The binder covers a mostly helical face of its target, an HPt domain-containing protein from an unclassified Limnobacter. Leucine, isoleucine, methionine and aromatic side chains form a nonpolar patch there, bordered by charged and polar groups, and the 84-residue minibinder lays two helices across it. All structures and outcomes here are computed, so experiments might tell a different story.

Target sequence: MDLSNLSTEIDLETTLDRLCGDPALLLEILDMFLDEFLSEHDSLVSRVQAGDYAGVASKAHYFKGAAQNLGLERFHPGVKQLEQAAKEGDASSCIHTLDSLHDVARYILALRKSMQAA

Starting binder sequence: QESPEDRKLEKRLKILKRLIKAVEKFDDDDDEDDVKFVFELAQFVYHRIIKFLKKHKVSEPAKEQFEEAEKAYERAKEAIEEDQ

Modelled complex:
Amino acid sequence: MDLSNLSTEIDLETTLDRLCGDPALLLEILDMFLDEFLSEHDSLVSRVQAGDYAGVASKAHYFKGAAQNLGLERFHPGVKQLEQAAKEGDASSCIHTLDSLHDVARYILALRKSMQAA
Amino acid sequence: QESPEDRKLEKRLKILKRLIKAVEKFDDDDDEDDVKFVFELAQFVYHRIIKFLKKHKVSEPAKEQFEEAEKAYERAKEAIEEDQ
Repeated sequence: MDLSNLSTEIDLETTLDRLCGDPALLLEILDMFLDEFLSEHDSLVSRVQAGDYAGVASKAHYFKGAAQNLGLERFHPGVKQLEQAAKEGDASSCIHTLDSLHDVARYILALRKSMQAA
Repeated sequence: QESPEDRKLEKRLKILKRLIKAVEKFDDDDDEDDVKFVFELAQFVYHRIIKFLKKHKVSEPAKEQFEEAEKAYERAKEAIEEDQ
């Protein structure tokens, strides 16, 4: 299984090692992660708009752990930034960061779809 | 034969069980942070299963598979917490 298209987004060596060299397991968890984040994006935007920064920070912390463990080298720093912006109650930083995370998640999803089509 | 909900649950339970087995393969020489990271992926998958079960009905055999996986997950969680 060729994961090279993901190497710009995932620290493949470390992540595969943690998963006992199982690329299918990595990809299944990655797909679940992308599905959950993309399904939650609009809700997170709504929480920022409603001033529910504690809810946004809690959810960012949840995604941060999974992103770190999957070795998502762009997504993980972005979700750390979201958590911090939410703790500061900075609505514009939260929205900007959520938009950036949405773009990263959709880019990784596109890489995944191209791997399935090949 | 199986419902789409049963099949989706069974796939997610297989992922969870594989992650728990990966946690169990770590020994005393392995980095504690690596064990924690793999278990946190298992927690992520477990949370997705719980959320799925709140929204969907599954068969009794599928519920029994979940209960088995839940016990394995809870044992792994307790083992990690005992190292505090």

Each round mutates the best binder so far, called the reference, and is judged against it.

What happens with L41N and K51Y, both in the binder's second helix? Leu41 rests against the target's Ile29, Asn69 and Leu70, while Lys51 forms a salt bridge with the target's Glu40. Computed binding goes down, and the reference stays. The complex can no longer be placed reliably. A polar amide may suit Leu41's largely nonpolar surroundings poorly, though either mutation could be responsible.

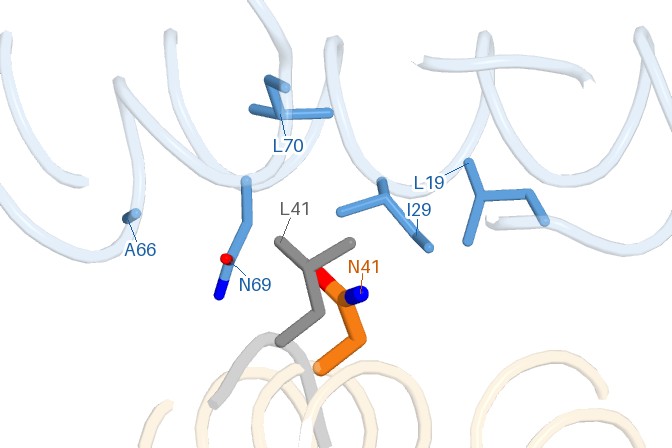
L41N beside the target's Ile29, Asn69 and Leu70, with the old side chain gray, the new one orange and target residues blue. The close-ups each come from a single predicted structure, whose polar contacts are dashed; the text goes by what most predictions agree on, which may be fewer bonds.

How does F37Y fare on its own? The binder's Phe37, in the second helix, lies against the target's Arg18, Gln68 and Asn69. Predicted affinity is essentially unchanged, so the mutation is not kept. Tyrosine retains these neighbors and adds hydrogen bonds to Gln68 and, through backbone, to Asn69. Such bonds may merely replace those made with water.

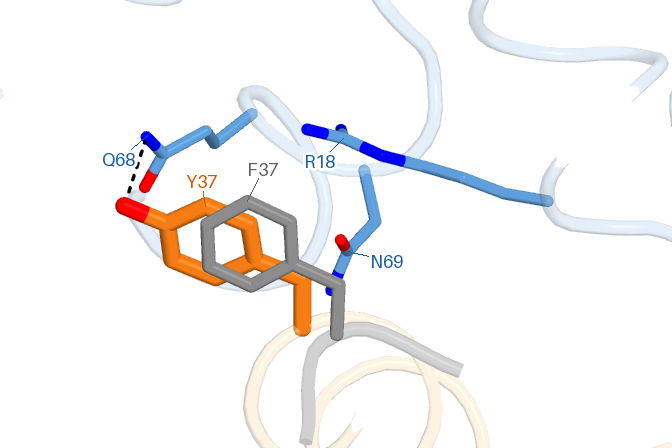
F37Y with the target's Arg18, Gln68 and Asn69.

What do K25F and L41F do together? Lys25, in the binder's first helix, grazes the target's Cys20, and Leu41 sits against the target's Ile29, Asn69 and Leu70. The pair is predicted to weaken binding and is dropped. Phe25 finds no lasting partner. Phe41 also reaches the target's Leu19, but the binder's Phe37 loses the target's Gln68, so the larger ring may be displacing its surroundings.

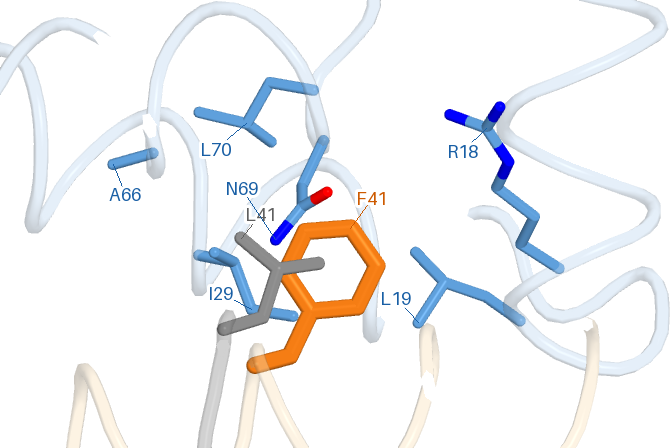
L41F among the target's Leu19, Ile29, Asn69 and Leu70.

What follows from I15A? Ile15, in the binder's first helix, leans on the target's Leu25 and Glu28. Computed binding goes up, and this design becomes the reference. Alanine only brushes those residues and the target's Met32. The contacts do not explain the gain, though alanine favors helices and its small size might relieve crowding.

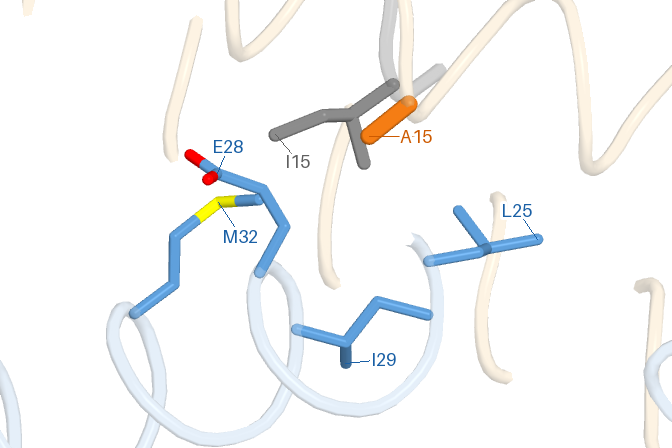
I15A near the target's Leu25, Glu28 and Met32.

How does the binder respond to A22L, F44L and K51L? Ala22 grazes the target's Cys20, and Phe44, in the second helix, nestles among the target's Ile29, Met32, Phe33, Tyr62 and Ala66. Lys51 pairs with the target's Glu36 and Glu40, near its like-charged Lys59. Predicted affinity is lower, and the reference stands. Leu22 gains packing against the target's Leu19 and Cys20, but Leu44 keeps only Ala66 and Leu51 cannot form salt bridges. Lost aromatic packing is a plausible cause, though it is not isolated.

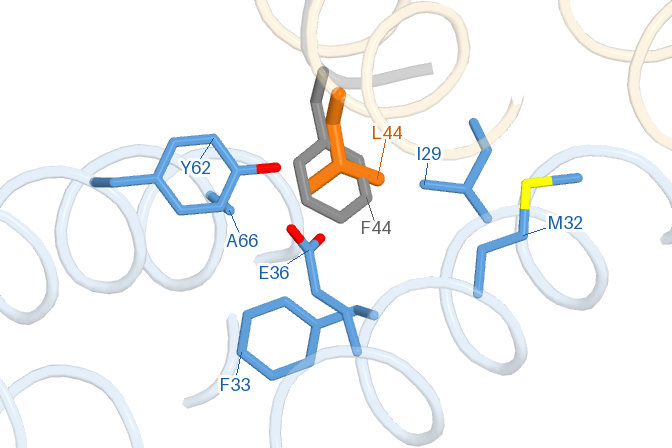
F44L with the target's Ile29, Met32, Phe33, Tyr62 and Ala66.

What about K11R and R12M, neighbors in the binder's first helix? Lys11 packs and forms a salt bridge with the target's Glu28, and Arg12 lies on the target's Met32. The mutations are predicted to strengthen binding, and both are carried forward. Arg11 keeps the salt bridge, and Met12 keeps the contact with Met32. An uncharged side chain may suit that methionine better, but the credit cannot be divided.

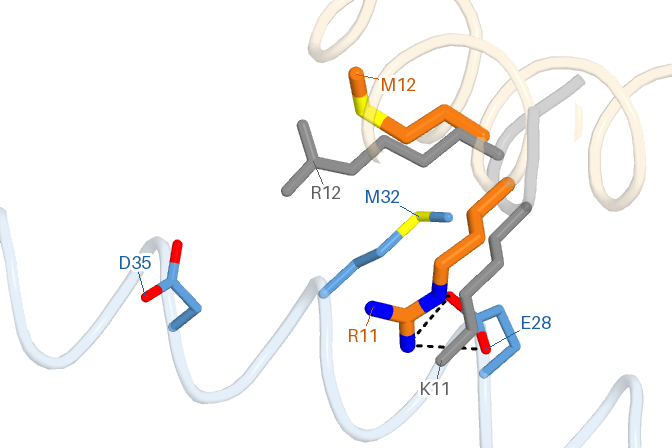
K11R and R12M beside the target's Glu28 and Met32.

Where do R18K and F37N lead? The binder's Arg18, in its first helix, pairs with the target's Asp22 and touches its Leu25. The binder's Phe37 lies against the target's Arg18 and Asn69. Computed binding goes up sharply, giving a new reference. Lys18 retains the old contacts, while Asn37 retains its neighbors and adds a backbone hydrogen bond with Asn69. A smaller residue may fit this polar edge better. Tyrosine made such a bond without benefit, so the bond alone is an unlikely explanation.

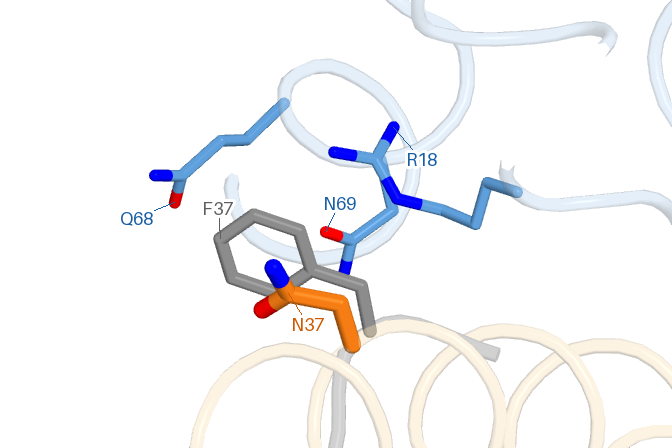
F37N with the target's Arg18, Gln68 and Asn69.

What is the effect of V38A? The binder's Val38, in the second helix, packs against the target's Arg18. Predicted affinity is much lower, so valine stays. Alanine makes no lasting contact, and the binder's Asn37 also loses its packing on that arginine. This lone mutation suggests that valine's branched side chain supports the arginine and the contacts around it.

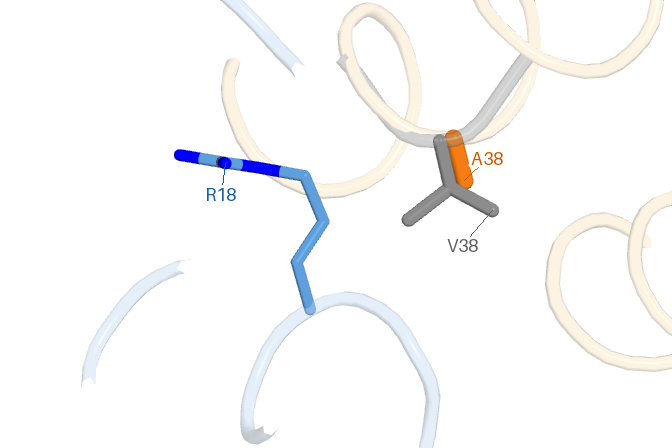
V38A beside the target's Arg18.

How do L41W, V45Y and H47F play out along the second helix? In the reference, Leu41 touches the target's Asn69, Val45 its Ile29 and Met32, and His47 its Tyr62. Computed binding goes down steeply, and none is retained. No dependable arrangement of the complex emerges. Large rings at positions 41 and 45 may overfill the interface, although the individual effects are unknown.

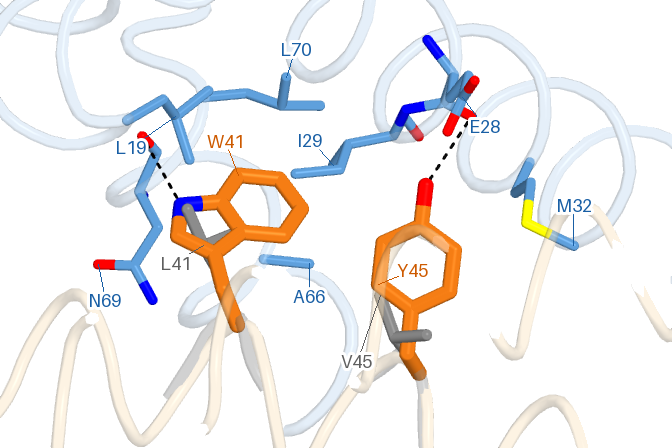
L41W and V45Y near the target's Ile29, Met32, Ala66 and Asn69.

What comes of E40D and F44R? The binder's Glu40 hydrogen-bonds to the target's Asn69, and Phe44 occupies the patch around the target's Met32, Phe33 and Tyr62. The pair is predicted to weaken binding greatly and is discarded. Asp40 preserves the hydrogen bond. Arg44 bonds to Tyr62's backbone but gives up the target's Ile29, Met32 and Phe33. Placing a charge in this nonpolar patch is the likelier cost.

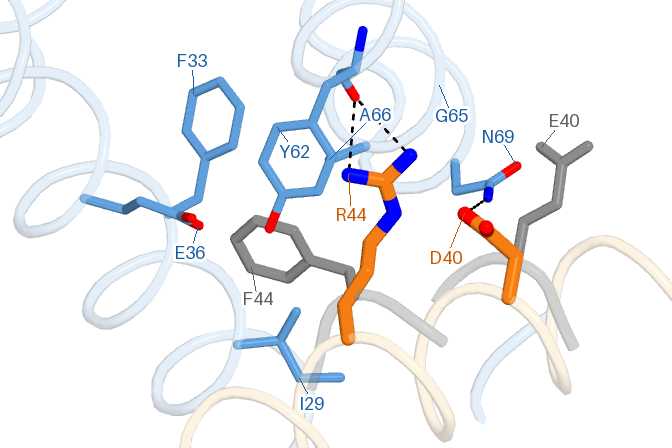
F44R and E40D with the target's Phe33, Tyr62, Ala66 and Asn69.

What do N37P and K51R bring? Asn37 touches the target's Arg18 and Asn69, with a backbone hydrogen bond to the latter, and Lys51 pairs with the target's Glu36 and Glu40. Computed binding holds about level, and the reference is unchanged. Pro37 keeps the packing without the hydrogen bond, and Arg51 pairs only with Glu36. Both positions seem tolerant, unless opposing effects cancel.

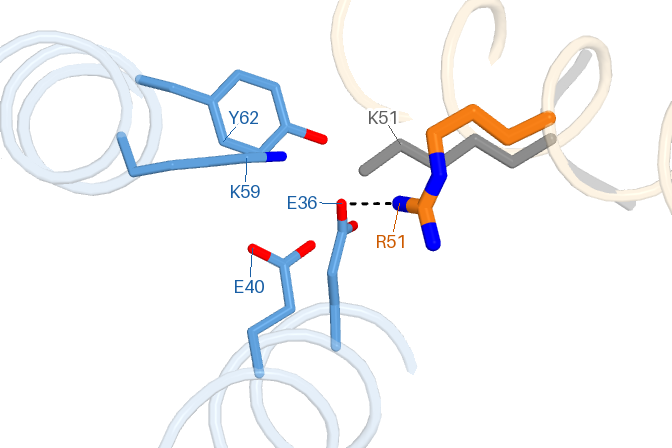
K51R near the target's Glu36, Glu40 and Lys59.

What happens when tyrosines arrive through E40Y and H47Y? The binder's Glu40 hydrogen-bonds to the target's Asn69, and His47 rests on the target's Tyr62. Predicted affinity is lower, so neither is adopted. Tyr40 only skims Asn69, and Tyr47 has no persistent partner. The bulkier rings appear to give up useful contacts without replacing them.

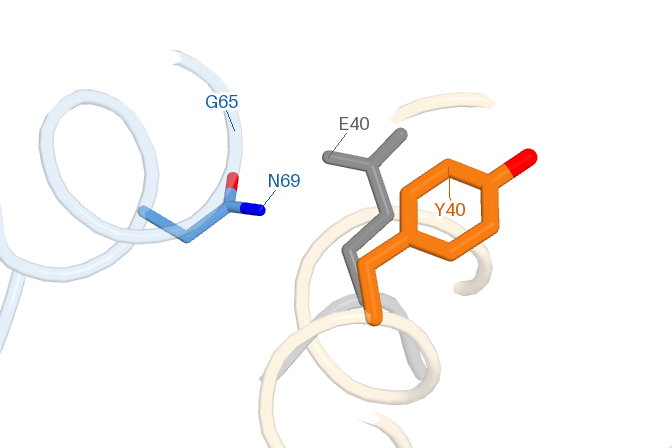
E40Y beside the target's Gly65 and Asn69.

How do A22S, K25E and F44L fare as a set? The binder's Ala22 and Lys25 lightly touch the target's Cys20, while Phe44 spans the nonpolar patch. Computed binding goes down by a wide margin, and the set is rejected. Ser22 still brushes Cys20, Glu25 loses touch, and Leu44 holds only the target's Phe33. The binder's Asn37 and Val38 also slip off the target's Arg18. Leucine again seems unable to replace the ring, though the other mutations may contribute.

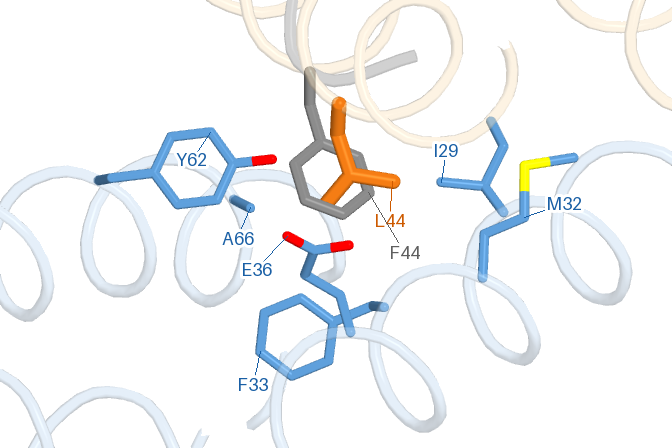
F44L among the target's Met32, Phe33, Tyr62 and Ala66.

What results from N37A and K51Q? Asn37 has its contacts with the target's Arg18 and Asn69, and Lys51 its salt bridges to the target's Glu36 and Glu40. Predicted affinity hardly moves, and the reference remains. Ala37 packs without the hydrogen bond, Gln51 loses regular contact, and the binder's Asp34 regains a salt bridge to the target's Arg18. The lost polar interactions look dispensable, although that bridge may compensate.

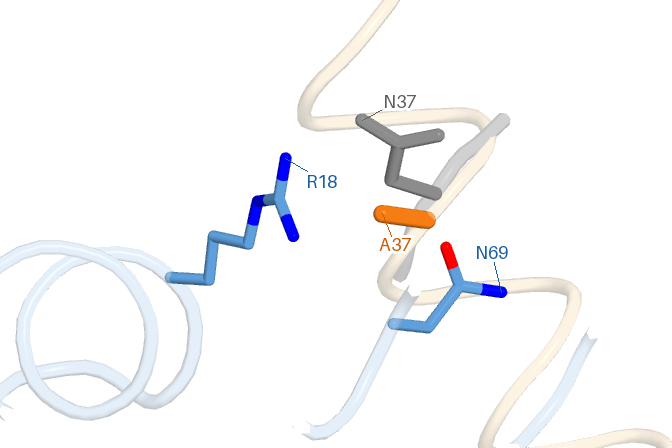
N37A with the target's Arg18 and Asn69.

What do L19R and L41A do? The binder's Leu19, in the first helix, meets the target's Leu25 and Ile29, and Leu41 meets the target's Asn69. These mutations are predicted to weaken binding severely and are left behind. The binder's placement becomes uncertain. A charge against nonpolar residues and a gap left by alanine are both plausible causes.

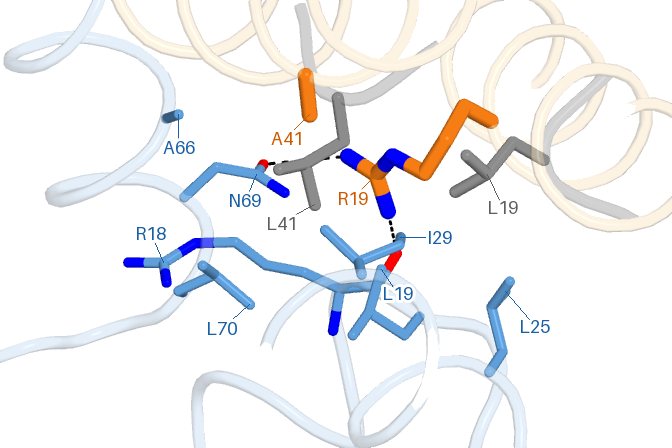
L19R and L41A near the target's Leu25, Ile29 and Asn69.

Where do F26H, D34Q and R48E take the design? Neither Phe26, in the first helix, nor Asp34, in the second, touches the target consistently. Arg48, also in the second, packs on the target's Met32 and Glu36 and pairs with its Asp35 and Glu36. Computed binding goes up, and all three enter the reference. His26 hydrogen-bonds to the backbone of the target's Arg18, and Gln34 bonds to and packs against the same residue. Glu48 bonds to the target's Tyr62 but sits near the like-charged Glu36. The new hydrogen bonds may outweigh that repulsion and the lost salt bridges, though no mutation can be credited alone.

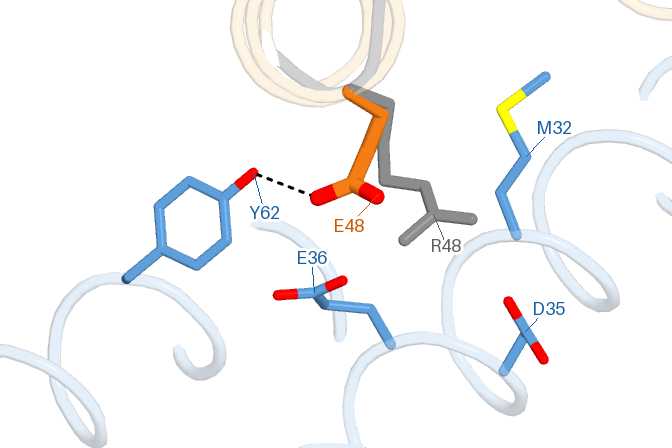
R48E with the target's Asp35, Glu36 and Tyr62.

How does the design respond to K18F and L41S? The binder's Lys18 pairs with the target's Asp22 and touches its Leu25, while Leu41 lies against the target's Ala66 and Asn69. Predicted affinity is far lower, and the reference holds. The modelled complex is too uncertain to show new contacts. Phenylalanine cannot form the salt bridge and serine offers little nonpolar surface, so either could be at fault.

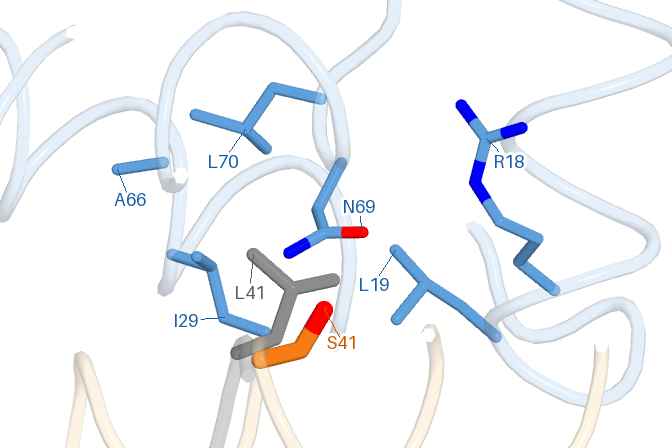
L41S near the target's Ala66, Asn69 and Leu70.

What follows from L41D and F44L? Leu41 touches the target's Ala66 and Asn69, and Phe44 its Met32, Phe33, Tyr62 and Ala66. Computed binding goes down heavily, and both are declined. Asp41 touches the target's Ile29 and pairs with its Arg18, while the binder's His26 and Gln34 lose their hydrogen bonds to that arginine. Leu44 keeps only Phe33. The new salt bridge apparently cannot repay the disrupted packing and bonding.

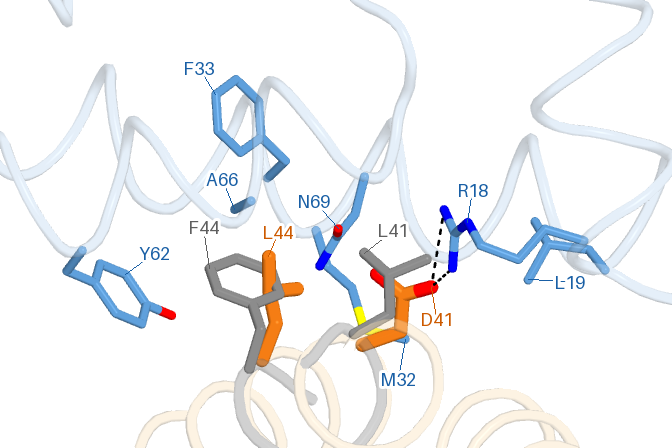
F44L and L41D with the target's Arg18, Phe33, Ala66 and Asn69.

The best design overall carries K11R, R12M, I15A, R18K, F26H, D34Q, F37N and R48E. Its interface is modelled with confidence, and its predicted affinity is much higher than that of the starting binder.

Final binder sequence: QESPEDRKLERMLKALKKLIKAVEKHDDDDDEDQVKNVFELAQFVYHEIIKFLKKHKVSEPAKEQFEEAEKAYERAKEAIEEDQ

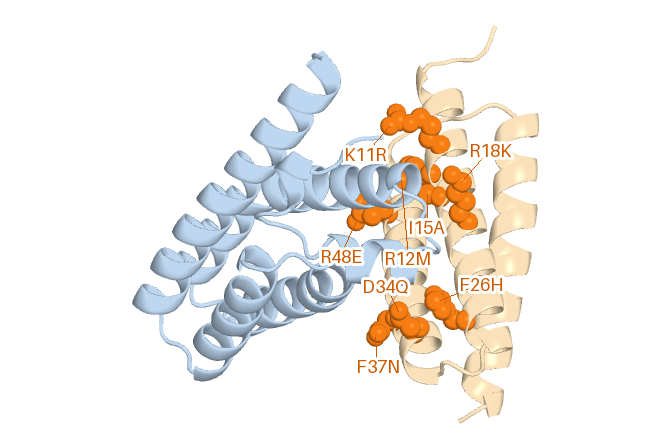
The whole final complex, with the target pale blue, the binder pale orange and side chains that differ from the start as orange spheres.

The predictions favor a nonpolar center on the binder: aromatic Phe44 against the target's Met32, Phe33, Tyr62 and Ala66, medium-sized Leu41 beside it, and Leu19 and Val45 covering the target's Ile29. Every design replacing one of these loses computed binding, although always with other mutations present. The case for the binder's Val38 against the target's Arg18 is more direct, as is the preference for alanine over isoleucine at binder position 15.

Around this center, the favored binder offers positive side chains at 11 and 18 to the target's Glu28 and Asp22, and methionine at 12 to the target's Met32. It places hydrogen-bonding groups at 26 and 34 for the target's Arg18, at 40 for its Asn69, and at 48 for its Tyr62, which the binder's His47 also touches. Position 37 accepts several compact residues, and 51 appears flexible. The predictions argue against charges or oversized rings in the nonpolar center, against shrinking residues 38, 41 or 44, and against trading that packing for an extra salt bridge.